# A nanobody against a Nocardia CopG family regulator

Our target was a CopG family transcriptional regulator from Nocardia, or possibly one domain of it. The site comprised a helix, the acidic, proline-containing loop that follows it, and a small patch from further along the chain.

Target sequence: MALIEIEDLPASTADVLGRRARAAGMPVVAYIRRELTALAGRRVPIDTVVEFLDAERPDQPGPEIDSDAMVLLNTYDLPADAWSMLARRAAATGLPLSDYVRQELITLARRSTIDDLVQEFREAKQQDPSLDIDLDAIVSAIRSVRGQ

Starting nanobody: DVQLVESGGGLVQPGGSLRLSCAASGFISSIIKMGWFRQAPGKEREFIGAIQVSTGSTYYAISERGRFTISRDNSKNTLYLQMNSLRPEDTAVYYCAAAARRISESGRRVIQVYWGQGTLVTVSS

Folding the sequences together gives this model.
Amino acid sequence: MALIEIEDLPASTADVLGRRARAAGMPVVAYIRRELTALAGRRVPIDTVVEFLDAERPDQPGPEIDSDAMVLLNTYDLPADAWSMLARRAAATGLPLSDYVRQELITLARRSTIDDLVQEFREAKQQDPSLDIDLDAIVSAIRSVRGQ
Amino acid sequence: DVQLVESGGGLVQPGGSLRLSCAASGFISSIIKMGWFRQAPGKEREFIGAIQVSTGSTYYAISERGRFTISRDNSKNTLYLQMNSLRPEDTAVYYCAAAARRISESGRRVIQVYWGQGTLVTVSS
Repeated sequence: MALIEIEDLPASTADVLGRRARAAGMPVVAYIRRELTALAGRRVPIDTVVEFLDAERPDQPGPEIDSDAMVLLNTYDLPADAWSMLARRAAATGLPLSDYVRQELITLARRSTIDDLVQEFREAKQQDPSLDIDLDAIVSAIRSVRGQ
Repeated sequence: DVQLVESGGGLVQPGGSLRLSCAASGFISSIIKMGWFRQAPGKEREFIGAIQVSTGSTYYAISERGRFTISRDNSKNTLYLQMNSLRPEDTAVYYCAAAARRISESGRRVIQVYWGQGTLVTVSS
């Protein structure tokens, strides 16, 4: 059982993140910490609103501290600068930090990769070995459609 | 709630000047900061600069090169953007934004950002 500590996270999202964590050889909490840290370090469209809110006012925006935010702090142990960036983005969107993180994890899980698709076909073949699945043909077809 | 209406956009030749206006109405006493953004076709929305309502202090995006000046008329609750030395790459929809203090449904103090509809500026010969 993967312990993610995000209220109302869809089961499909938890399943995808769990699979990716196993593929990366790490616990799901460590995987999510890495992904949230990477997200905080990338430029995203909401950052232009963060810049607007931060202008000349360093007392902006302390995250509102709630029980869900405390769970995130304790569970993921994010670097301080990553936590600060995610909290400022949450404020810029008008969301509590926990809701913002939930939305970002849903978005992360929805992005498919060739590796995720291949793993789904491998698992299907394991469950029913009589399936005639040519993984190389499937990978080639997917890359041709996506231009990868 | 807060309503913002931009005006003053239009067609202008390179090197020209244009002044945009943004009239604020509704619950304007809650506004703490106002600012300008723009979005060129096919690009992400870009922050230009802001003014702090209580002090009148202005702040401009790091990428801004001093051709634009932000000011506000408190008596009319109107934000201005003076644009000088305009170039074709300044062609965009220009948006006004206001940050306002609000009380959430949970009773917490939050900042809500309100947006205008945008006004188009075209810089072309």

Every structure and every shift in binding came from computation, with nothing measured at the bench. Each round changed the baseline, meaning the best nanobody so far. Residues are numbered sequentially along each chain, without an antibody numbering scheme.

## Round 1

Glycine 35 to lysine, tyrosine 59 to asparagine and arginine 108 to tyrosine greatly reduced predicted binding. Gly35 had grazed the target's Phe52, Tyr59 had rested on its Ala55 and Glu56, and Arg108 had formed salt bridges with its Glu64 and Asp66. The variant could not be placed reliably, perhaps because lysine crowded the phenylalanine, though no change was isolated.

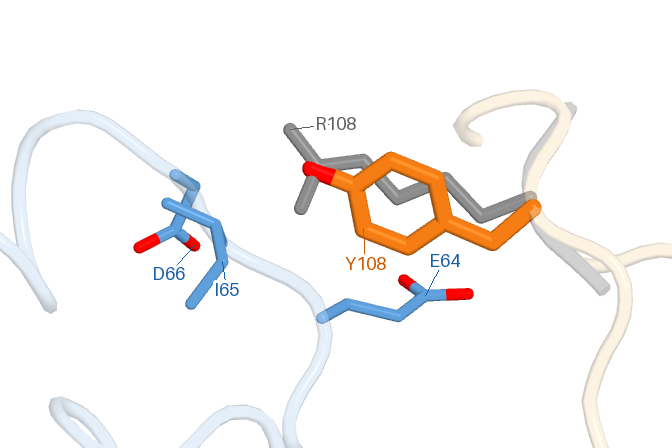
Arginine 108 to tyrosine is overlaid on the earlier pose near target Glu64, Ile65 and Asp66, with the old side chain gray, the new orange and the target's residues blue. These views use one predicted model apiece and draw its polar contacts as dashes; the text counts only contacts that most of the models share.

## Round 2

Threonine 58 to valine, isoleucine 103 to leucine and valine 110 to isoleucine were predicted to be tolerated. None of these positions held a steady contact before or after, and the baseline stayed.

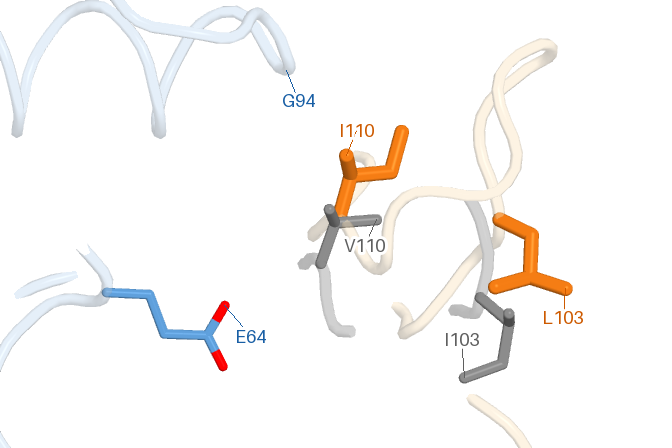
Valine 110 to isoleucine and isoleucine 103 to leucine appear with target Glu64 and Gly94.

## Round 3

With lysine 33 to serine, glycine 35 to tyrosine and threonine 58 to histidine, computed binding went down sharply. In CDR1, Lys33 had lain against the target's Phe52 and hydrogen-bonded to the backbone of its Phe52, Leu53 and Ala55. Lysine suits the exposed carbonyls at a helix's end, which serine probably could not reach. No dependable pose emerged to check this.

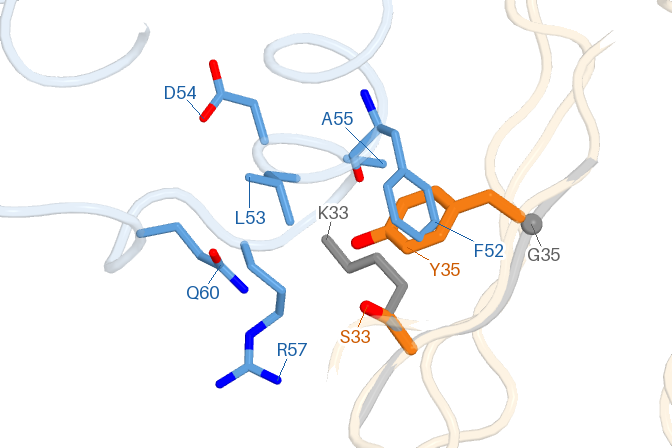
Lysine 33 to serine and glycine 35 to tyrosine are overlaid on the earlier pose near target Phe52, Leu53 and Ala55.

## Round 4

Predicted affinity decreased with tyrosine 59 to histidine, alanine 98 to proline and valine 113 to leucine. In CDR3, Val113 had nestled against the target's Phe52 and Leu53, with Ala98 nearby. Proline may have distorted the backbone, or leucine fitted poorly, but the new pose was uncertain.

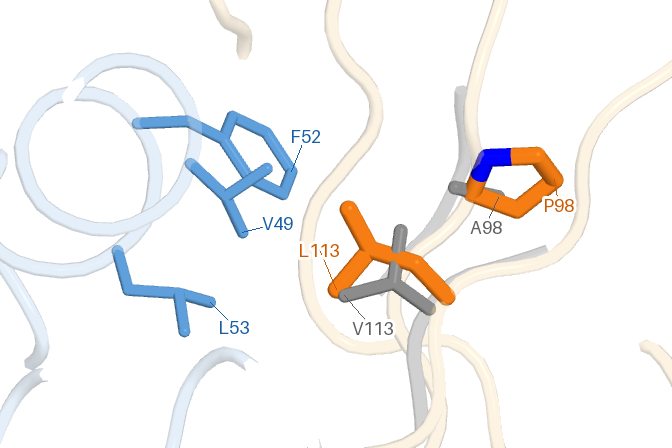
Valine 113 to leucine and alanine 98 to proline appear with target Val49, Phe52 and Leu53.

## Round 5

Glycine 35 to arginine with tyrosine 59 to asparagine made the nanobody far less likely to bind, by the model. No clear pose formed. As in round 1, a long, charged side chain arrived beside the target's Phe52 while the ring covering its Ala55 and Glu56 disappeared. Either could have hurt.

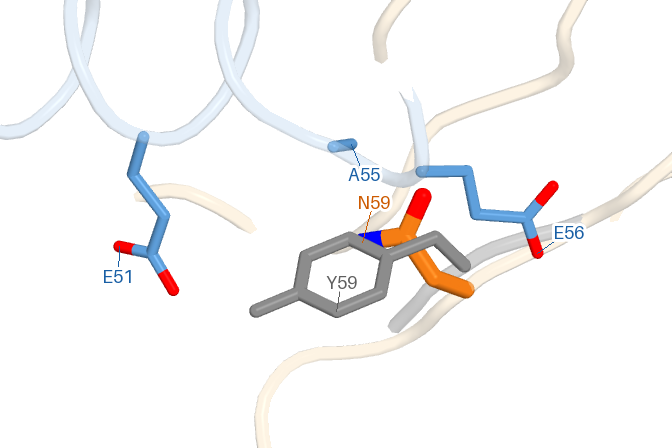
Tyrosine 59 to asparagine is overlaid on the earlier pose near target Glu51, Ala55 and Glu56.

## Round 6

Isoleucine 28 to threonine, isoleucine 103 to threonine and valine 110 to leucine left predicted binding essentially unchanged. Neither the old nor the new side chains engaged the target consistently, and the changes were not kept.

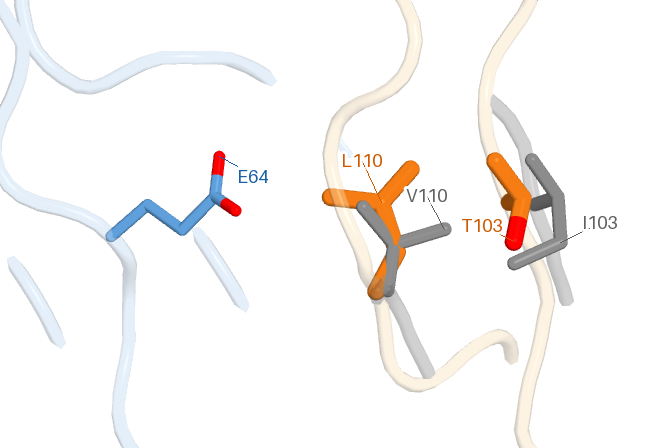
Valine 110 to leucine and isoleucine 103 to threonine appear with target Glu64.

## Round 7

Alanine 99 to isoleucine, isoleucine 111 to glutamate and valine 113 to tryptophan were predicted to be very damaging. Ala99 and Val113 had both fitted against the target's Phe52, while Ile111 had brushed its Leu53 and Ala91. Extra bulk, or a charge beside this nonpolar surface, might explain why no convincing pose remained.

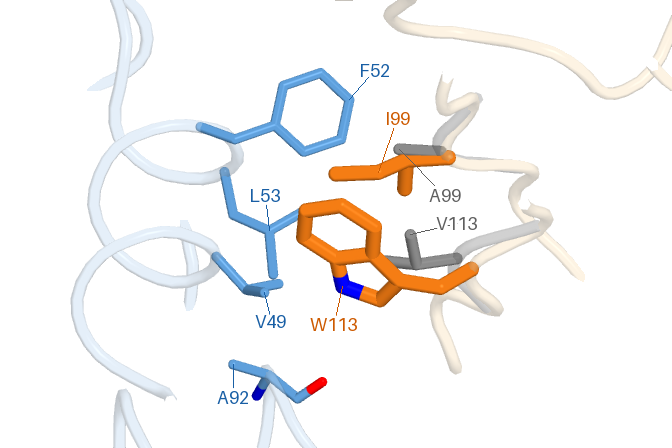
Valine 113 to tryptophan and alanine 99 to isoleucine are overlaid on the earlier pose near target Phe52 and Leu53.

## Round 8

Computed binding held steady after serine 57 to glycine and arginine 108 to glutamate, so the baseline stood. Position 108 lost its salt bridges and put a like charge near the target's Asp66, while the binder's Tyr59 shifted from target Glu56 toward Phe52. Those bridges apparently contributed little, as is common for exposed charge pairs.

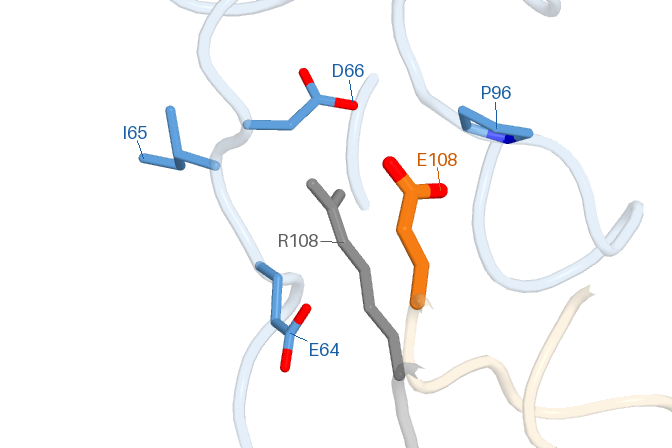
Arginine 108 to glutamate appears with target Glu64, Asp66 and Pro96.

## Round 9

Glycine 35 to tyrosine and threonine 58 to aspartate decreased predicted affinity steeply. The pose was unresolved. Since Thr58 had made no steady contact, suspicion fell on position 35, where glycine probably left room for the target's Phe52.

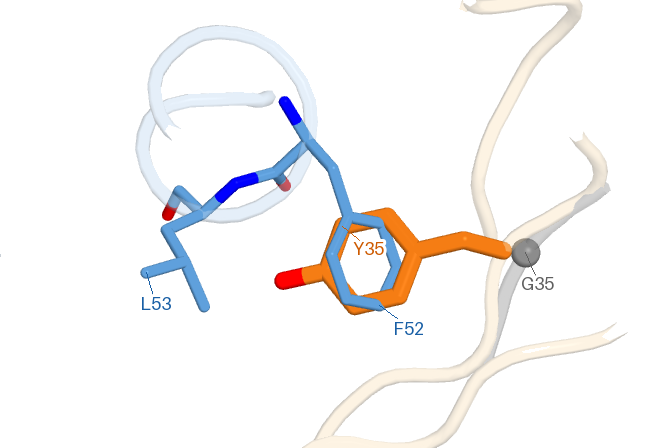
Glycine 35 to tyrosine is overlaid on the earlier pose near target Phe52 and Leu53.

## Round 10

Methionine 34 to glutamine and arginine 108 to aspartate were tolerated in the prediction, without displacing the baseline. Position 34 still only skimmed the target's Phe52, and Asp108 let go of the acidic loop. Again the salt bridges looked dispensable.

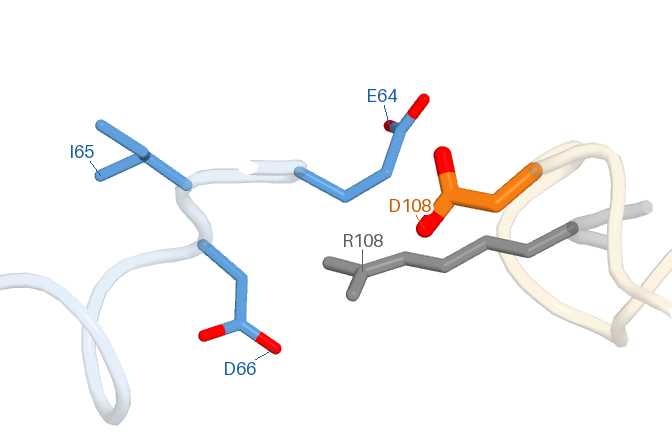
Arginine 108 to aspartate appears with target Glu64, Ile65 and Asp66.

## Round 11

After lysine 33 to proline and arginine 108 to methionine, predicted binding was much reduced. No trustworthy pose was found. Because position 108 had already accepted other residues, the likelier cause was proline, which cannot donate Lys33's hydrogen bonds to the target backbone.

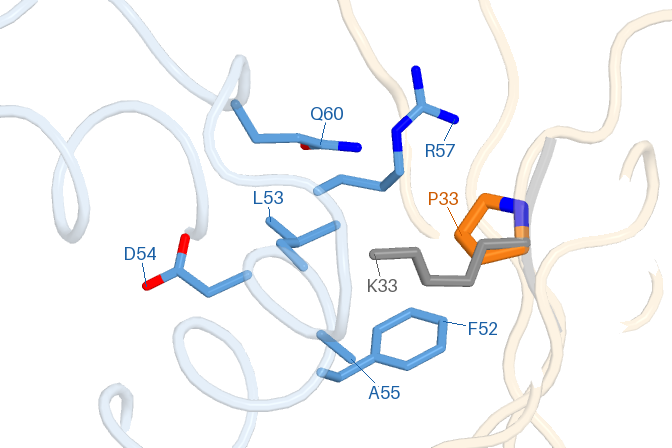
Lysine 33 to proline is overlaid on the earlier pose near target Phe52, Leu53 and Ala55.

## Round 12

Methionine 34 to glutamate and arginine 109 to threonine improved predicted binding, and both entered the baseline. Glu34 scarcely met the target's Phe52, and Thr109 had no steady partner. Elsewhere, the binder's Tyr59 gained a hydrogen bond to target Glu51, and its Arg108 lost the bridge to target Asp66. These contacts did not clearly explain the gain.

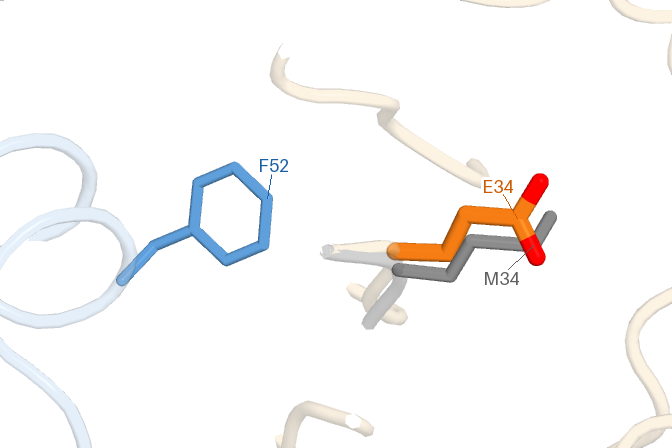
Methionine 34 to glutamate appears with target Phe52.

## Round 13

With serine 104 to arginine and serine 106 to threonine, predicted affinity stayed about level, and neither was kept. Arg104 formed a salt bridge with the target's Glu64, but position 106 lost its hydrogen bond there, and the binder's Tyr59 lost its bond to target Glu51. The effects may have cancelled.

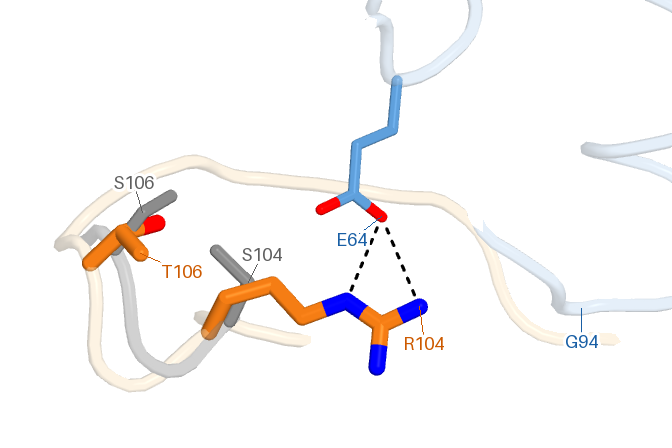
Serine 104 to arginine and serine 106 to threonine appear with target Glu64 and Gly94.

## Round 14

Isoleucine 32 to phenylalanine, arginine 108 to leucine and isoleucine 111 to tryptophan increased predicted affinity, giving a new baseline. Where isoleucine had hardly reached, Trp111 spread across the target's Leu53, Pro58, Pro61, Gly62 and Pro63 and hydrogen-bonded to the Pro61 backbone. Phe32 met target Pro58 and Gln60, and Leu108 leaned on target Glu64 and Asp66. The binder's Lys33, Gln52 and Ser54 also gained hydrogen bonds to this loop.

Aromatic rings stack well against prolines, so tryptophan was a plausible driver, although all three changes arrived together.

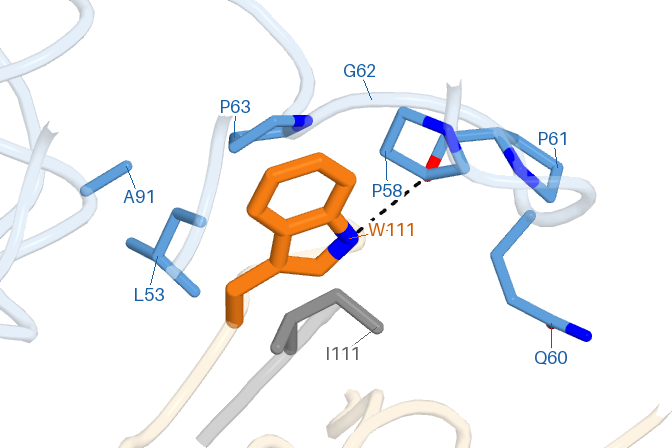
Isoleucine 111 to tryptophan appears with target Leu53, Pro58, Pro61, Gly62 and Pro63.

## Round 15

Computed binding went up with alanine 50 to threonine, serine 104 to leucine and valine 110 to isoleucine, and all were carried forward. Thr50 kept alanine's contact with the target's Phe52, while Leu104, Ile110 and the existing Leu108 gathered on target Pro96. This nonpolar cluster may have outweighed a lost salt bridge between binder Glu44 and target Arg43.

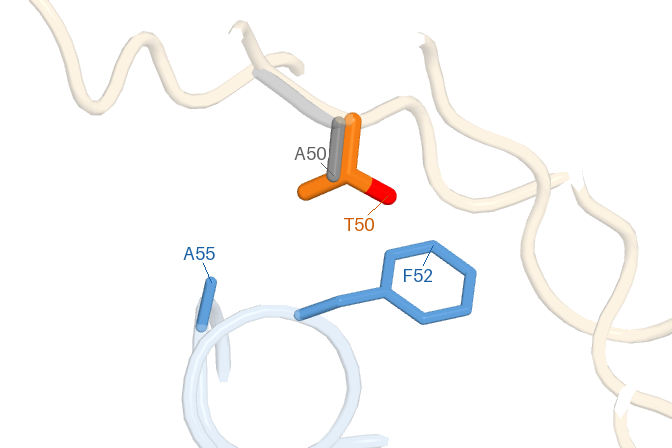
Alanine 50 to threonine appears with target Phe52 and Ala55.

## Round 16

Serine 54 to tyrosine and valine 113 to tryptophan made binding far less likely, by the model. Ser54 had hydrogen-bonded to the target's Asp59, and Val113 had sat against its Phe52 and Leu53. As in round 7, a variant carrying Trp113 had no reliable pose, suggesting crowding, though tyrosine could have contributed.

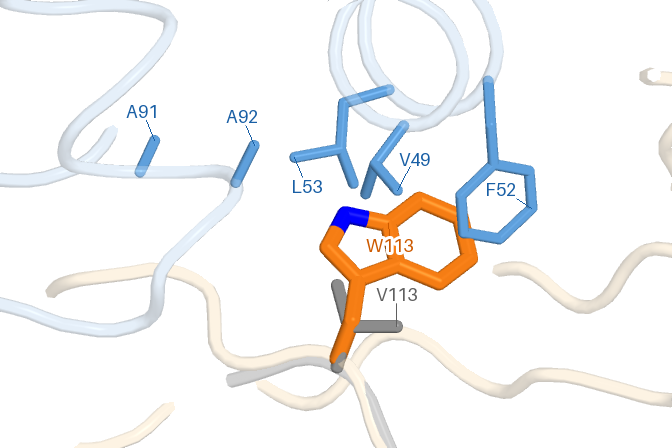
Valine 113 to tryptophan is overlaid on the earlier pose near target Val49, Phe52 and Leu53.

## Round 17

Glutamine 52 to asparagine, threonine 109 to glutamate and tryptophan 111 to isoleucine strongly reduced predicted binding. Isoleucine gave up tryptophan's hold on the target's prolines, and the shorter Asn52 lost the backbone bonds to target Arg57 and Asp59. Glu109 kept only part of threonine's contact with target Glu64. The grip seemed to loosen along the whole loop.

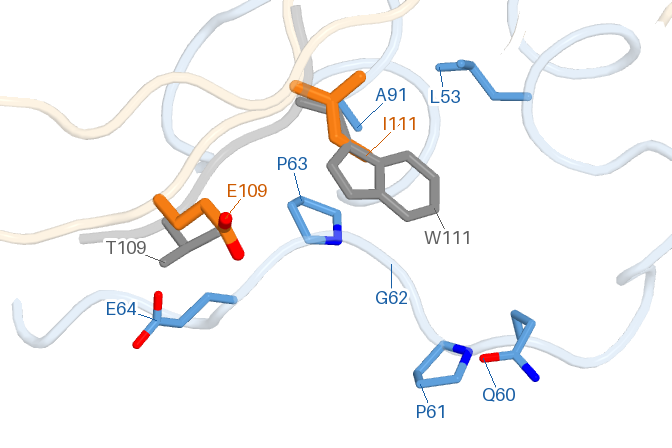
Tryptophan 111 to isoleucine and threonine 109 to glutamate appear with target Leu53, Pro61, Pro63 and Glu64.

## Round 18

Phenylalanine 32 to leucine, glycine 107 to arginine and tryptophan 111 to tyrosine were predicted to be severely damaging. Leu32 lost the target's Gln60, Arg107 merely grazed its Glu64, and Tyr111 retained only its Leu53. The binder's Gln52 and Ser54 also lost their hydrogen bonds to the loop. In this combination, a smaller aromatic ring apparently could not replace tryptophan.

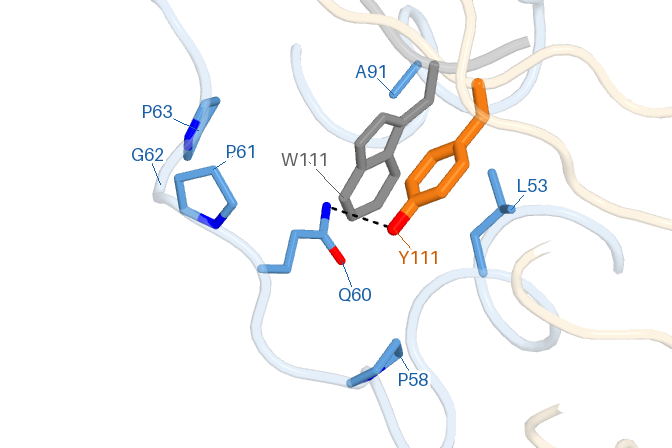
Tryptophan 111 to tyrosine appears with target Leu53, Pro58, Pro61 and Pro63.

## What this target wants

The best design came from round 15 and combined the changes of rounds 12, 14 and 15. Its predicted binding was greatly improved over the start, with a confidently modelled interface.

Final nanobody: DVQLVESGGGLVQPGGSLRLSCAASGFISSIFKEGWFRQAPGKEREFIGTIQVSTGSTYYAISERGRFTISRDNSKNTLYLQMNSLRPEDTAVYYCAAAARRILESGLTIWQVYWGQGTLVTVSS

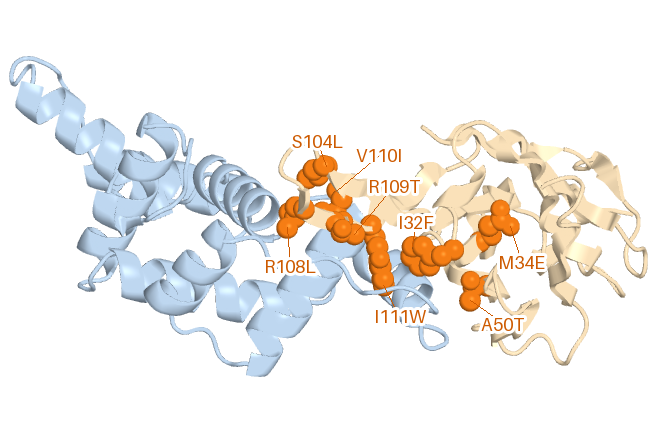
The final complex shows the target in pale blue and the binder in pale orange, with side chains that differ from the start as orange spheres.

At the target's helix, the predictions favored a snug pocket around its Phe52. The binder lined it with aromatic Phe37 and Phe47 and compact Thr50, Ala97, Ala99 and Val113, while its Lys33 bonded to the helix's end and its Tyr59 and Trp115 covered the flanks.

Along the target's loop, they favored broad rings and hydrogen bonding: the binder's Trp111 across the prolines, Phe32 alongside, and polar Gln52, Ser54 and Thr109. Its aliphatic Leu104, Leu108 and Ile110 suited the target's Pro96.

The predictions disfavored variants with bulk at binder positions 35, 99 or 113, or without Lys33 or Trp111, although each such change came with others. Salt bridges to the target's Glu64 and Asp66 appeared to add little. Acidic as this site was, the model seemed to prefer close fit and hydrogen bonds over complementary charge.